# Editing a minibinder against a YpiF family protein

The target was a YpiF family protein from Bacillaceae.

Target sequence: MRWTIKDIDMYLKSADYVDSAIIPLIPFGLGSNIKSTVTMGEFIGMITNELERQFKGRLLLLPQFTYMQDEEIETKKNKLFTWCTELKANGIKHIFILTSDSEWKQIESIMEDMLIWLPALPLEHLDDEAYNTMMKEQVNQLIPLFINMWREKNK

Starting binder: GLEPYLEKFRIFLDYLKGDLDEKDRQFMKFQIRDDAEEYLDGITYTDEELDEMVDEIVELWKEQ

In silico complex, binder last:
Amino acid sequence: MRWTIKDIDMYLKSADYVDSAIIPLIPFGLGSNIKSTVTMGEFIGMITNELERQFKGRLLLLPQFTYMQDEEIETKKNKLFTWCTELKANGIKHIFILTSDSEWKQIESIMEDMLIWLPALPLEHLDDEAYNTMMKEQVNQLIPLFINMWREKNK
Amino acid sequence: GLEPYLEKFRIFLDYLKGDLDEKDRQFMKFQIRDDAEEYLDGITYTDEELDEMVDEIVELWKEQ
């Protein structure tokens, strides 16, 4: 379910079953790495949109978690964990944090929630058929990670 | 028929080995209901009809 009034109405009717959320991590920076930074954000946006479509009825796709790329990791982490605390306080049991920014991998060991790091692919140069094929392949590789997380916590 | 839904849920069912908990069933029912609203001119299914559809999809999956 997406962060829109229409989908939030559906979420409220299905809240007992919508137990998962995706937080897309989107870097912002105007430095010399701007093309790489924008590519990471675009790729994560596309992947998380497809994951929402795949799992609509089970998960909530949150607004983008946008951060200054050169901000200290401890500061960014603390802000992100505030979101995670809010979600858990409101019935979300499984949080999936998606990023192409490898800085977040440095703190993966202290994260209680699932961090999914993906190398950003510049998908904008593909025709519609190649794009759809590549996107399906990426999403299909991620489906087991979601299922495994759901089954681990149902024990 | 239900073959298009079998294809839609194939990877999901493969990893679950057909073992659906209540949230898995509700997810599948939601997806079928949402698809019917979008592509089938607002056809609505009862909760019981959706449960039967999920059971039949699982049976089709087992027959592969």

All structures and binding effects described here were predicted, and none was measured.

## Candidate 1: Lys23 to Glu

For Lys23 to Glu, the prediction was much weaker binding than with the starting design, which remained the current lead. Lys23, on binder helix 2, had formed a salt bridge with target Asp19 and rested against target Arg58. The edited binder could not be placed reliably, so repulsion between Glu23 and target Asp19 was only a plausible explanation.

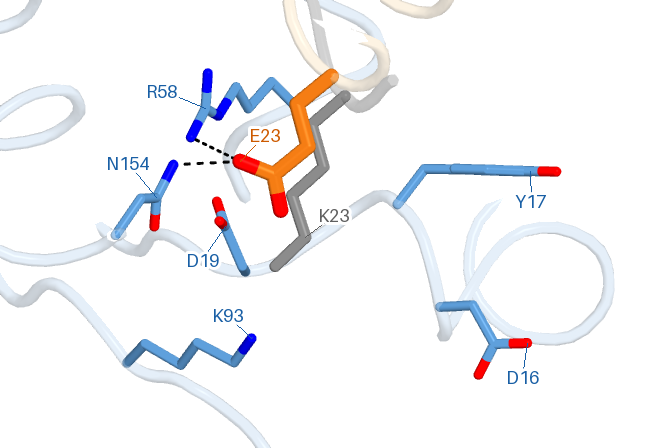
Lys23 to Glu near target Asp19, Arg58 and Lys93, with the old side chain gray, the new one orange and target residues blue. Here and below, any dashes link polar atoms that lie close in one sampled model; the text goes by what most predictions agree on, which may be fewer bonds.

## Candidate 2: Asp21 to Gly and Phe27 to Ala

Relative to the current lead, Asp21 to Gly with Phe27 to Ala greatly weakened the predicted association. Loop residue Asp21 had paired with target Arg151, while Phe27 on helix 2 had touched target Gln54, Phe55, Lys56 and Arg58. A charge and a large hydrophobic surface disappeared together, and no dependable complex emerged, so neither could be blamed alone.

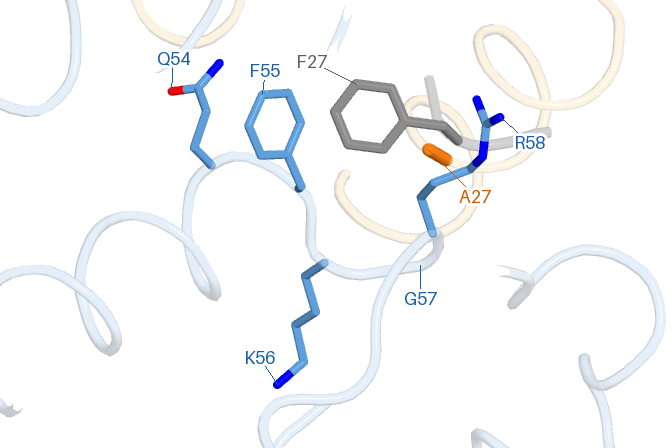
Phe27 to Ala beside target residues Gln54 through Arg58.

## Candidate 3: Tyr39 to Asn and Glu63 to Asn

Here is what Tyr39 to Asn and Glu63 to Asn did to this binder: they raised its predicted affinity, and both were carried forward. Neither position, on helices 2 and 3 respectively, touched the target consistently before or after, so the contacts did not explain the gain.

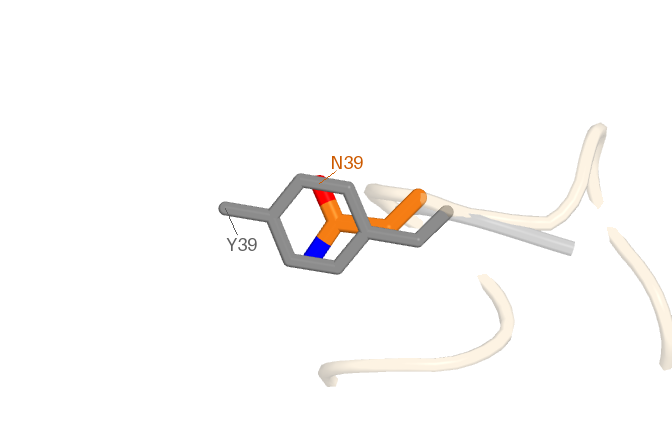
Tyr39 to Asn, with no target residue near enough to draw.

## Candidate 4: Tyr15 to Asp

With Tyr15 to Asp, modelled binding came out weaker than the current lead's. On helix 1, Tyr15 had lain against target Pro144, Ile147 and Asn148, hydrogen bonding to the last. Aspartate no longer reached Asn148, and binder Asp21 lost its packing against target Arg151. A short, charged side chain probably suited this largely nonpolar patch less well than a ring.

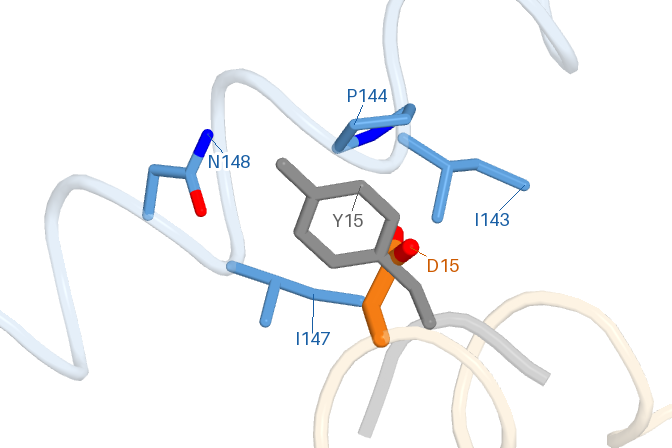
Tyr15 to Asp beside target Ile143, Pro144, Ile147 and Asn148.

## Candidate 5: Glu22 to Asp and Lys23 to Arg

Compared with the current lead, Glu22 to Asp plus Lys23 to Arg weakened the computed association. Binder position 22 lost a faint contact with target Tyr17. Arg23 kept the salt bridge to target Asp19, reached target Tyr17 and hydrogen bonded to the backbone of target Asp16, while staying near the target's positive Lys93. The added contacts did not account for the decline.

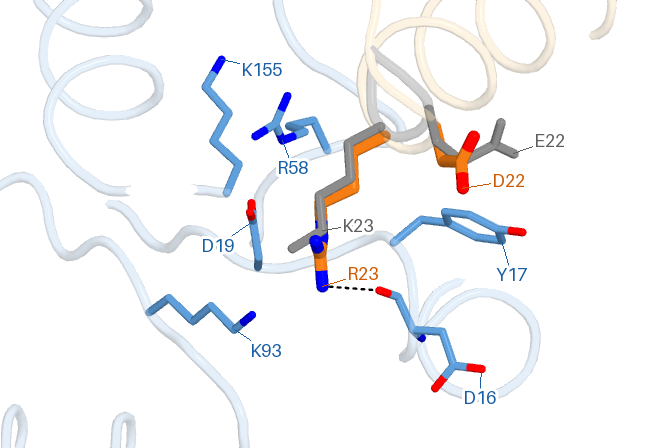
Lys23 to Arg and Glu22 to Asp near target Asp16, Tyr17, Asp19 and Lys93.

## Candidate 6: Phe27 to Met

Phe27 to Met raised the binder's predicted affinity and joined the current lead. Methionine kept the contacts with target Phe55 and Arg58 but gave up Gln54 and Lys56. On helix 1, binder Lys8 gained hydrogen bonds to target Arg53 and Gln54, and binder Phe12 reached target Phe55. The slimmer, flexible side chain may have let that helix settle closer.

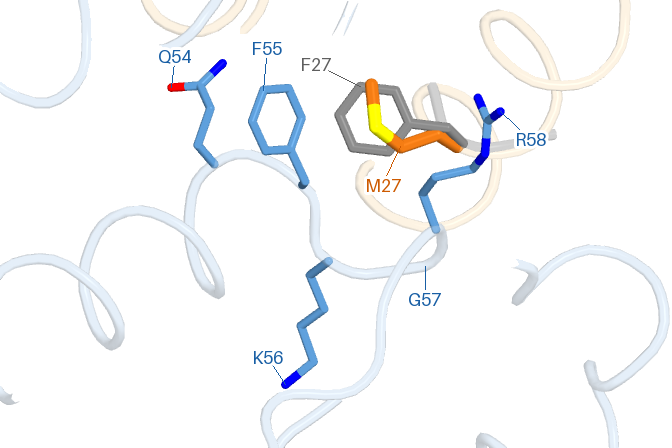
Phe27 to Met beside target Gln54, Phe55, Lys56 and Arg58.

## Candidate 7: Lys23 to Tyr and Gln31 to Glu

For Lys23 to Tyr with Gln31 to Glu, the prediction was weaker binding than the current lead's. Tyr23 gained contact with target Tyr17, as did binder Glu22, but lost the salt bridge to target Asp19. On helix 2, Gln31 had hydrogen bonded to the backbone of target Gln54 and Lys56, whereas Glu31 only grazed target Arg53. A carboxylate cannot donate hydrogen bonds to backbone carbonyls, which may have contributed, although neither edit was tested alone.

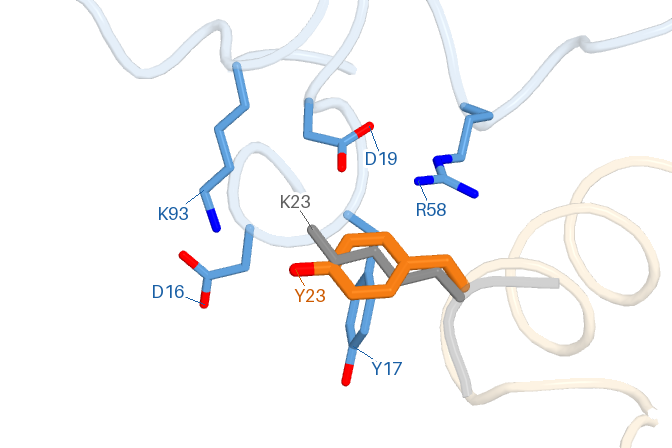
Lys23 to Tyr near target Tyr17, Asp19 and Arg58.

## Candidate 8: Leu40 to Glu

Relative to the current lead, Leu40 to Glu strengthened the predicted association and was retained. This loop position made no lasting target contact with either side chain, but binder Glu7 gained a salt bridge to target Lys136. The benefit was presumably indirect.

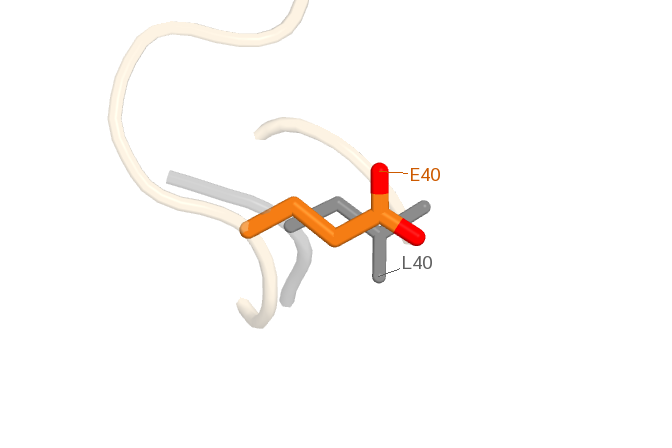
Leu40 to Glu, with no target residue close enough to show.

## Candidate 9: Lys8 to Gln

Lys8 to Gln lowered the binder's expected affinity. Lys8 had rested on target Gln54, hydrogen bonded to it through its own backbone, and also bonded to the backbone of target Arg53. Glutamine merely brushed Gln54, and binder Phe12 lost contact with target Ile143. Lysine's long, amine-tipped side chain probably helped anchor helix 1.

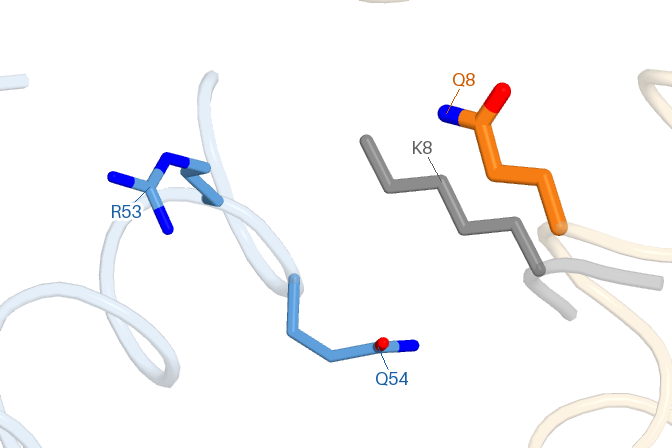
Lys8 to Gln beside target Arg53 and Gln54.

## Candidate 10: Leu16 to Met

With Leu16 to Met, computed binding came out far weaker than the current lead's. Methionine kept this helix 1 position against target Ile147 and also reached target Arg151. However, binder Glu7 lost its salt bridge and Lys8 its hydrogen bonds, suggesting that the longer, unbranched side chain disturbed the seating of the helix.

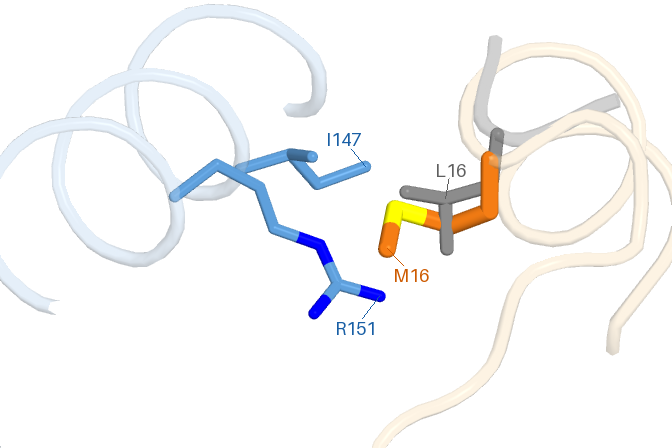
Leu16 to Met beside target Ile147 and Arg151.

## Candidate 11: Phe9 to Arg and Ile11 to Met

Against the current lead, Phe9 to Arg with Ile11 to Met sharply weakened the modelled association. On helix 1, position 9 only skimmed target Gln54 either way, while Met11 added target Val139 to the existing contacts with Asn140 and Ile143. The polar links from binder Glu7 and Lys8 again vanished, and either edit could have been responsible.

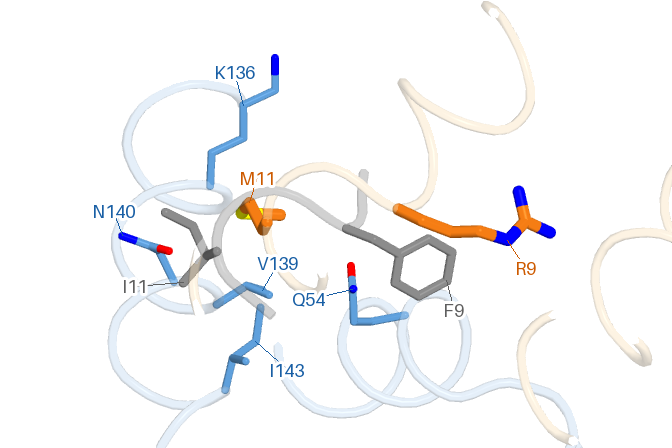
Ile11 to Met and Phe9 to Arg with target Gln54, Val139, Asn140 and Ile143.

## Candidate 12: Ile11 to Val and Gln31 to Leu

Here is what Ile11 to Val and Gln31 to Leu did: they greatly lowered predicted affinity. Val11 still touched target Asn140 and Ile143. Leu31 touched target Lys56 but could not make glutamine's hydrogen bonds. Binder Glu7 lost its salt bridge and Lys8 its packing against target Gln54. New contacts, from binder Glu22 to target Tyr17 and binder Asp34 to target Lys56, apparently did not compensate.

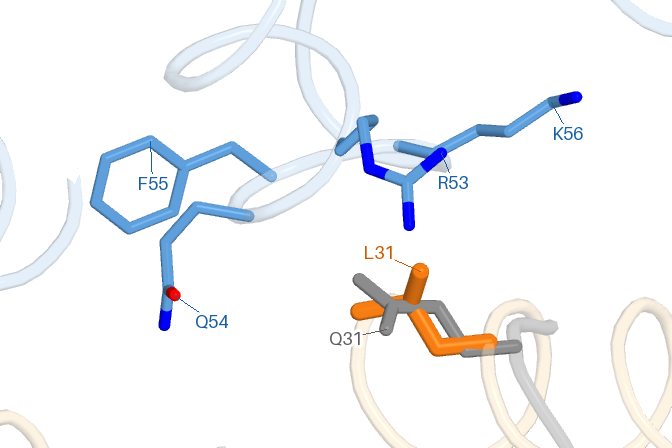
Gln31 to Leu beside target residues Arg53 through Lys56.

## Candidate 13: Lys8 to Met

For Lys8 to Met, the prediction was much weaker binding than the current lead's. Methionine, similar in length but lacking the amine, held on to neither target Arg53 nor Gln54. Binder Glu7 lost its salt bridge, and Phe12 and Tyr15 lost packing against target Ile143 and Asn148, respectively. Like glutamine earlier, this pointed to a role for lysine's charged tip.

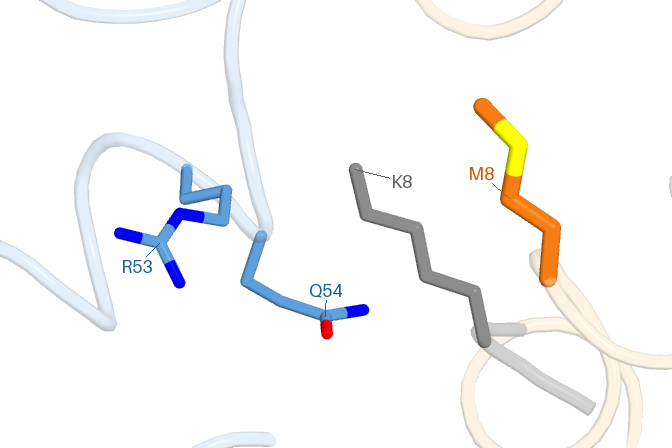
Lys8 to Met beside target Arg53 and Gln54.

## Candidate 14: Lys23 to Leu

Relative to the current lead, Lys23 to Leu left the predicted association about the same and was not adopted. Leucine lost the salt bridge to target Asp19 but kept Arg58 and gained Tyr17, while binder Phe12 reached target Trp150. New packing and relief of repulsion from target Lys93 may have offset the loss.

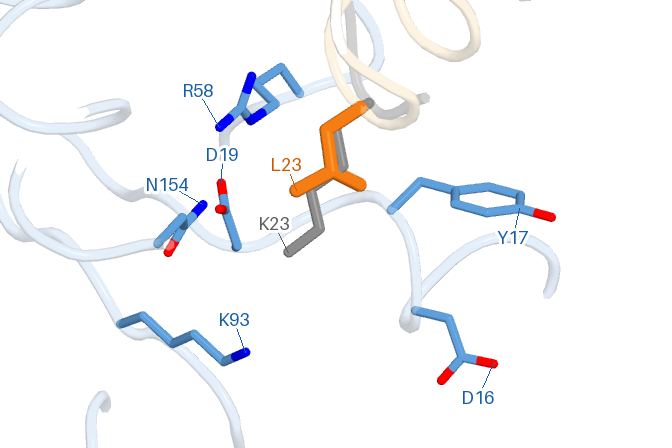
Lys23 to Leu near target Tyr17, Asp19, Arg58 and Lys93.

## Candidate 15: Lys23 to Glu

Made in the current lead, Lys23 to Glu lowered expected affinity. Glutamate kept only the contact with target Arg58, and binder Glu7 lost its salt bridge. Because leucine had been tolerated, placing a negative charge near target Asp19 seemed a likelier cause than simply losing lysine's ion pair.

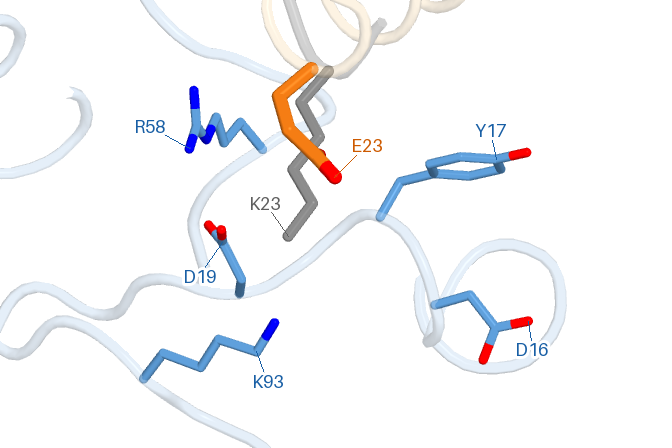
Lys23 to Glu near target Asp16, Asp19 and Arg58.

## Candidate 16: Phe30 to Tyr

With Phe30 to Tyr, modelled binding was essentially unchanged, and the current lead stood. Either ring at this helix 2 position lay against target Met1, Met10, Lys56 and Gly57. Binder Glu22 gained contact with target Tyr17, but the added hydroxyl brought no evident benefit.

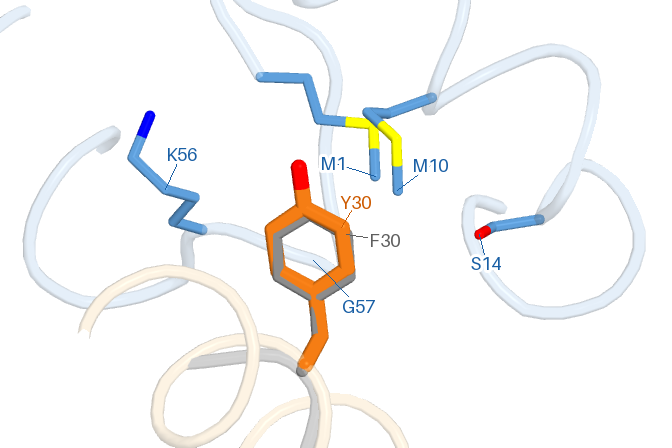
Phe30 to Tyr beside target Met1, Met10, Lys56 and Gly57.

## The resulting design

The best design combined Phe27 to Met, Tyr39 to Asn, Leu40 to Glu and Glu63 to Asn. It was predicted to bind far better than the start, with a confidently modelled interface.

Final binder: GLEPYLEKFRIFLDYLKGDLDEKDRQMMKFQIRDDAEENEDGITYTDEELDEMVDEIVELWKNQ

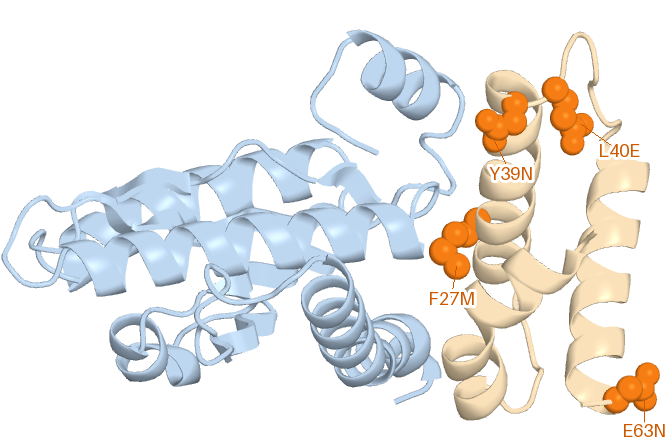
The whole final complex, with the target pale blue, the binder pale orange and the edited side chains as orange spheres.

## What this target wanted from a binder

On binder helix 1, the predictions favored lysine at position 8 beside target Arg53 and Gln54, with Glu7 paired to target Lys136. Hydrophobic or aromatic side chains, namely Ile11, Phe12, Tyr15 and Leu16, covered the target helix around Ile143 and Ile147.

Further along the binder, acidic Asp21 and Asp24 met target Arg151, with Asp24 also reaching Arg58. The predictions favored flexible methionine at binder position 27 and accepted phenylalanine or tyrosine at 30 and lysine or leucine at 23. A hydrogen bond donor such as glutamine appeared useful at 31, although that evidence came from paired edits.

The predictions disfavored acids at binder positions 15 and 23, methionine at 16, replacing Lys8, and trimming positions 21 and 27 together. Extra local contacts did not pay off when helix 1 lost its polar links to the target.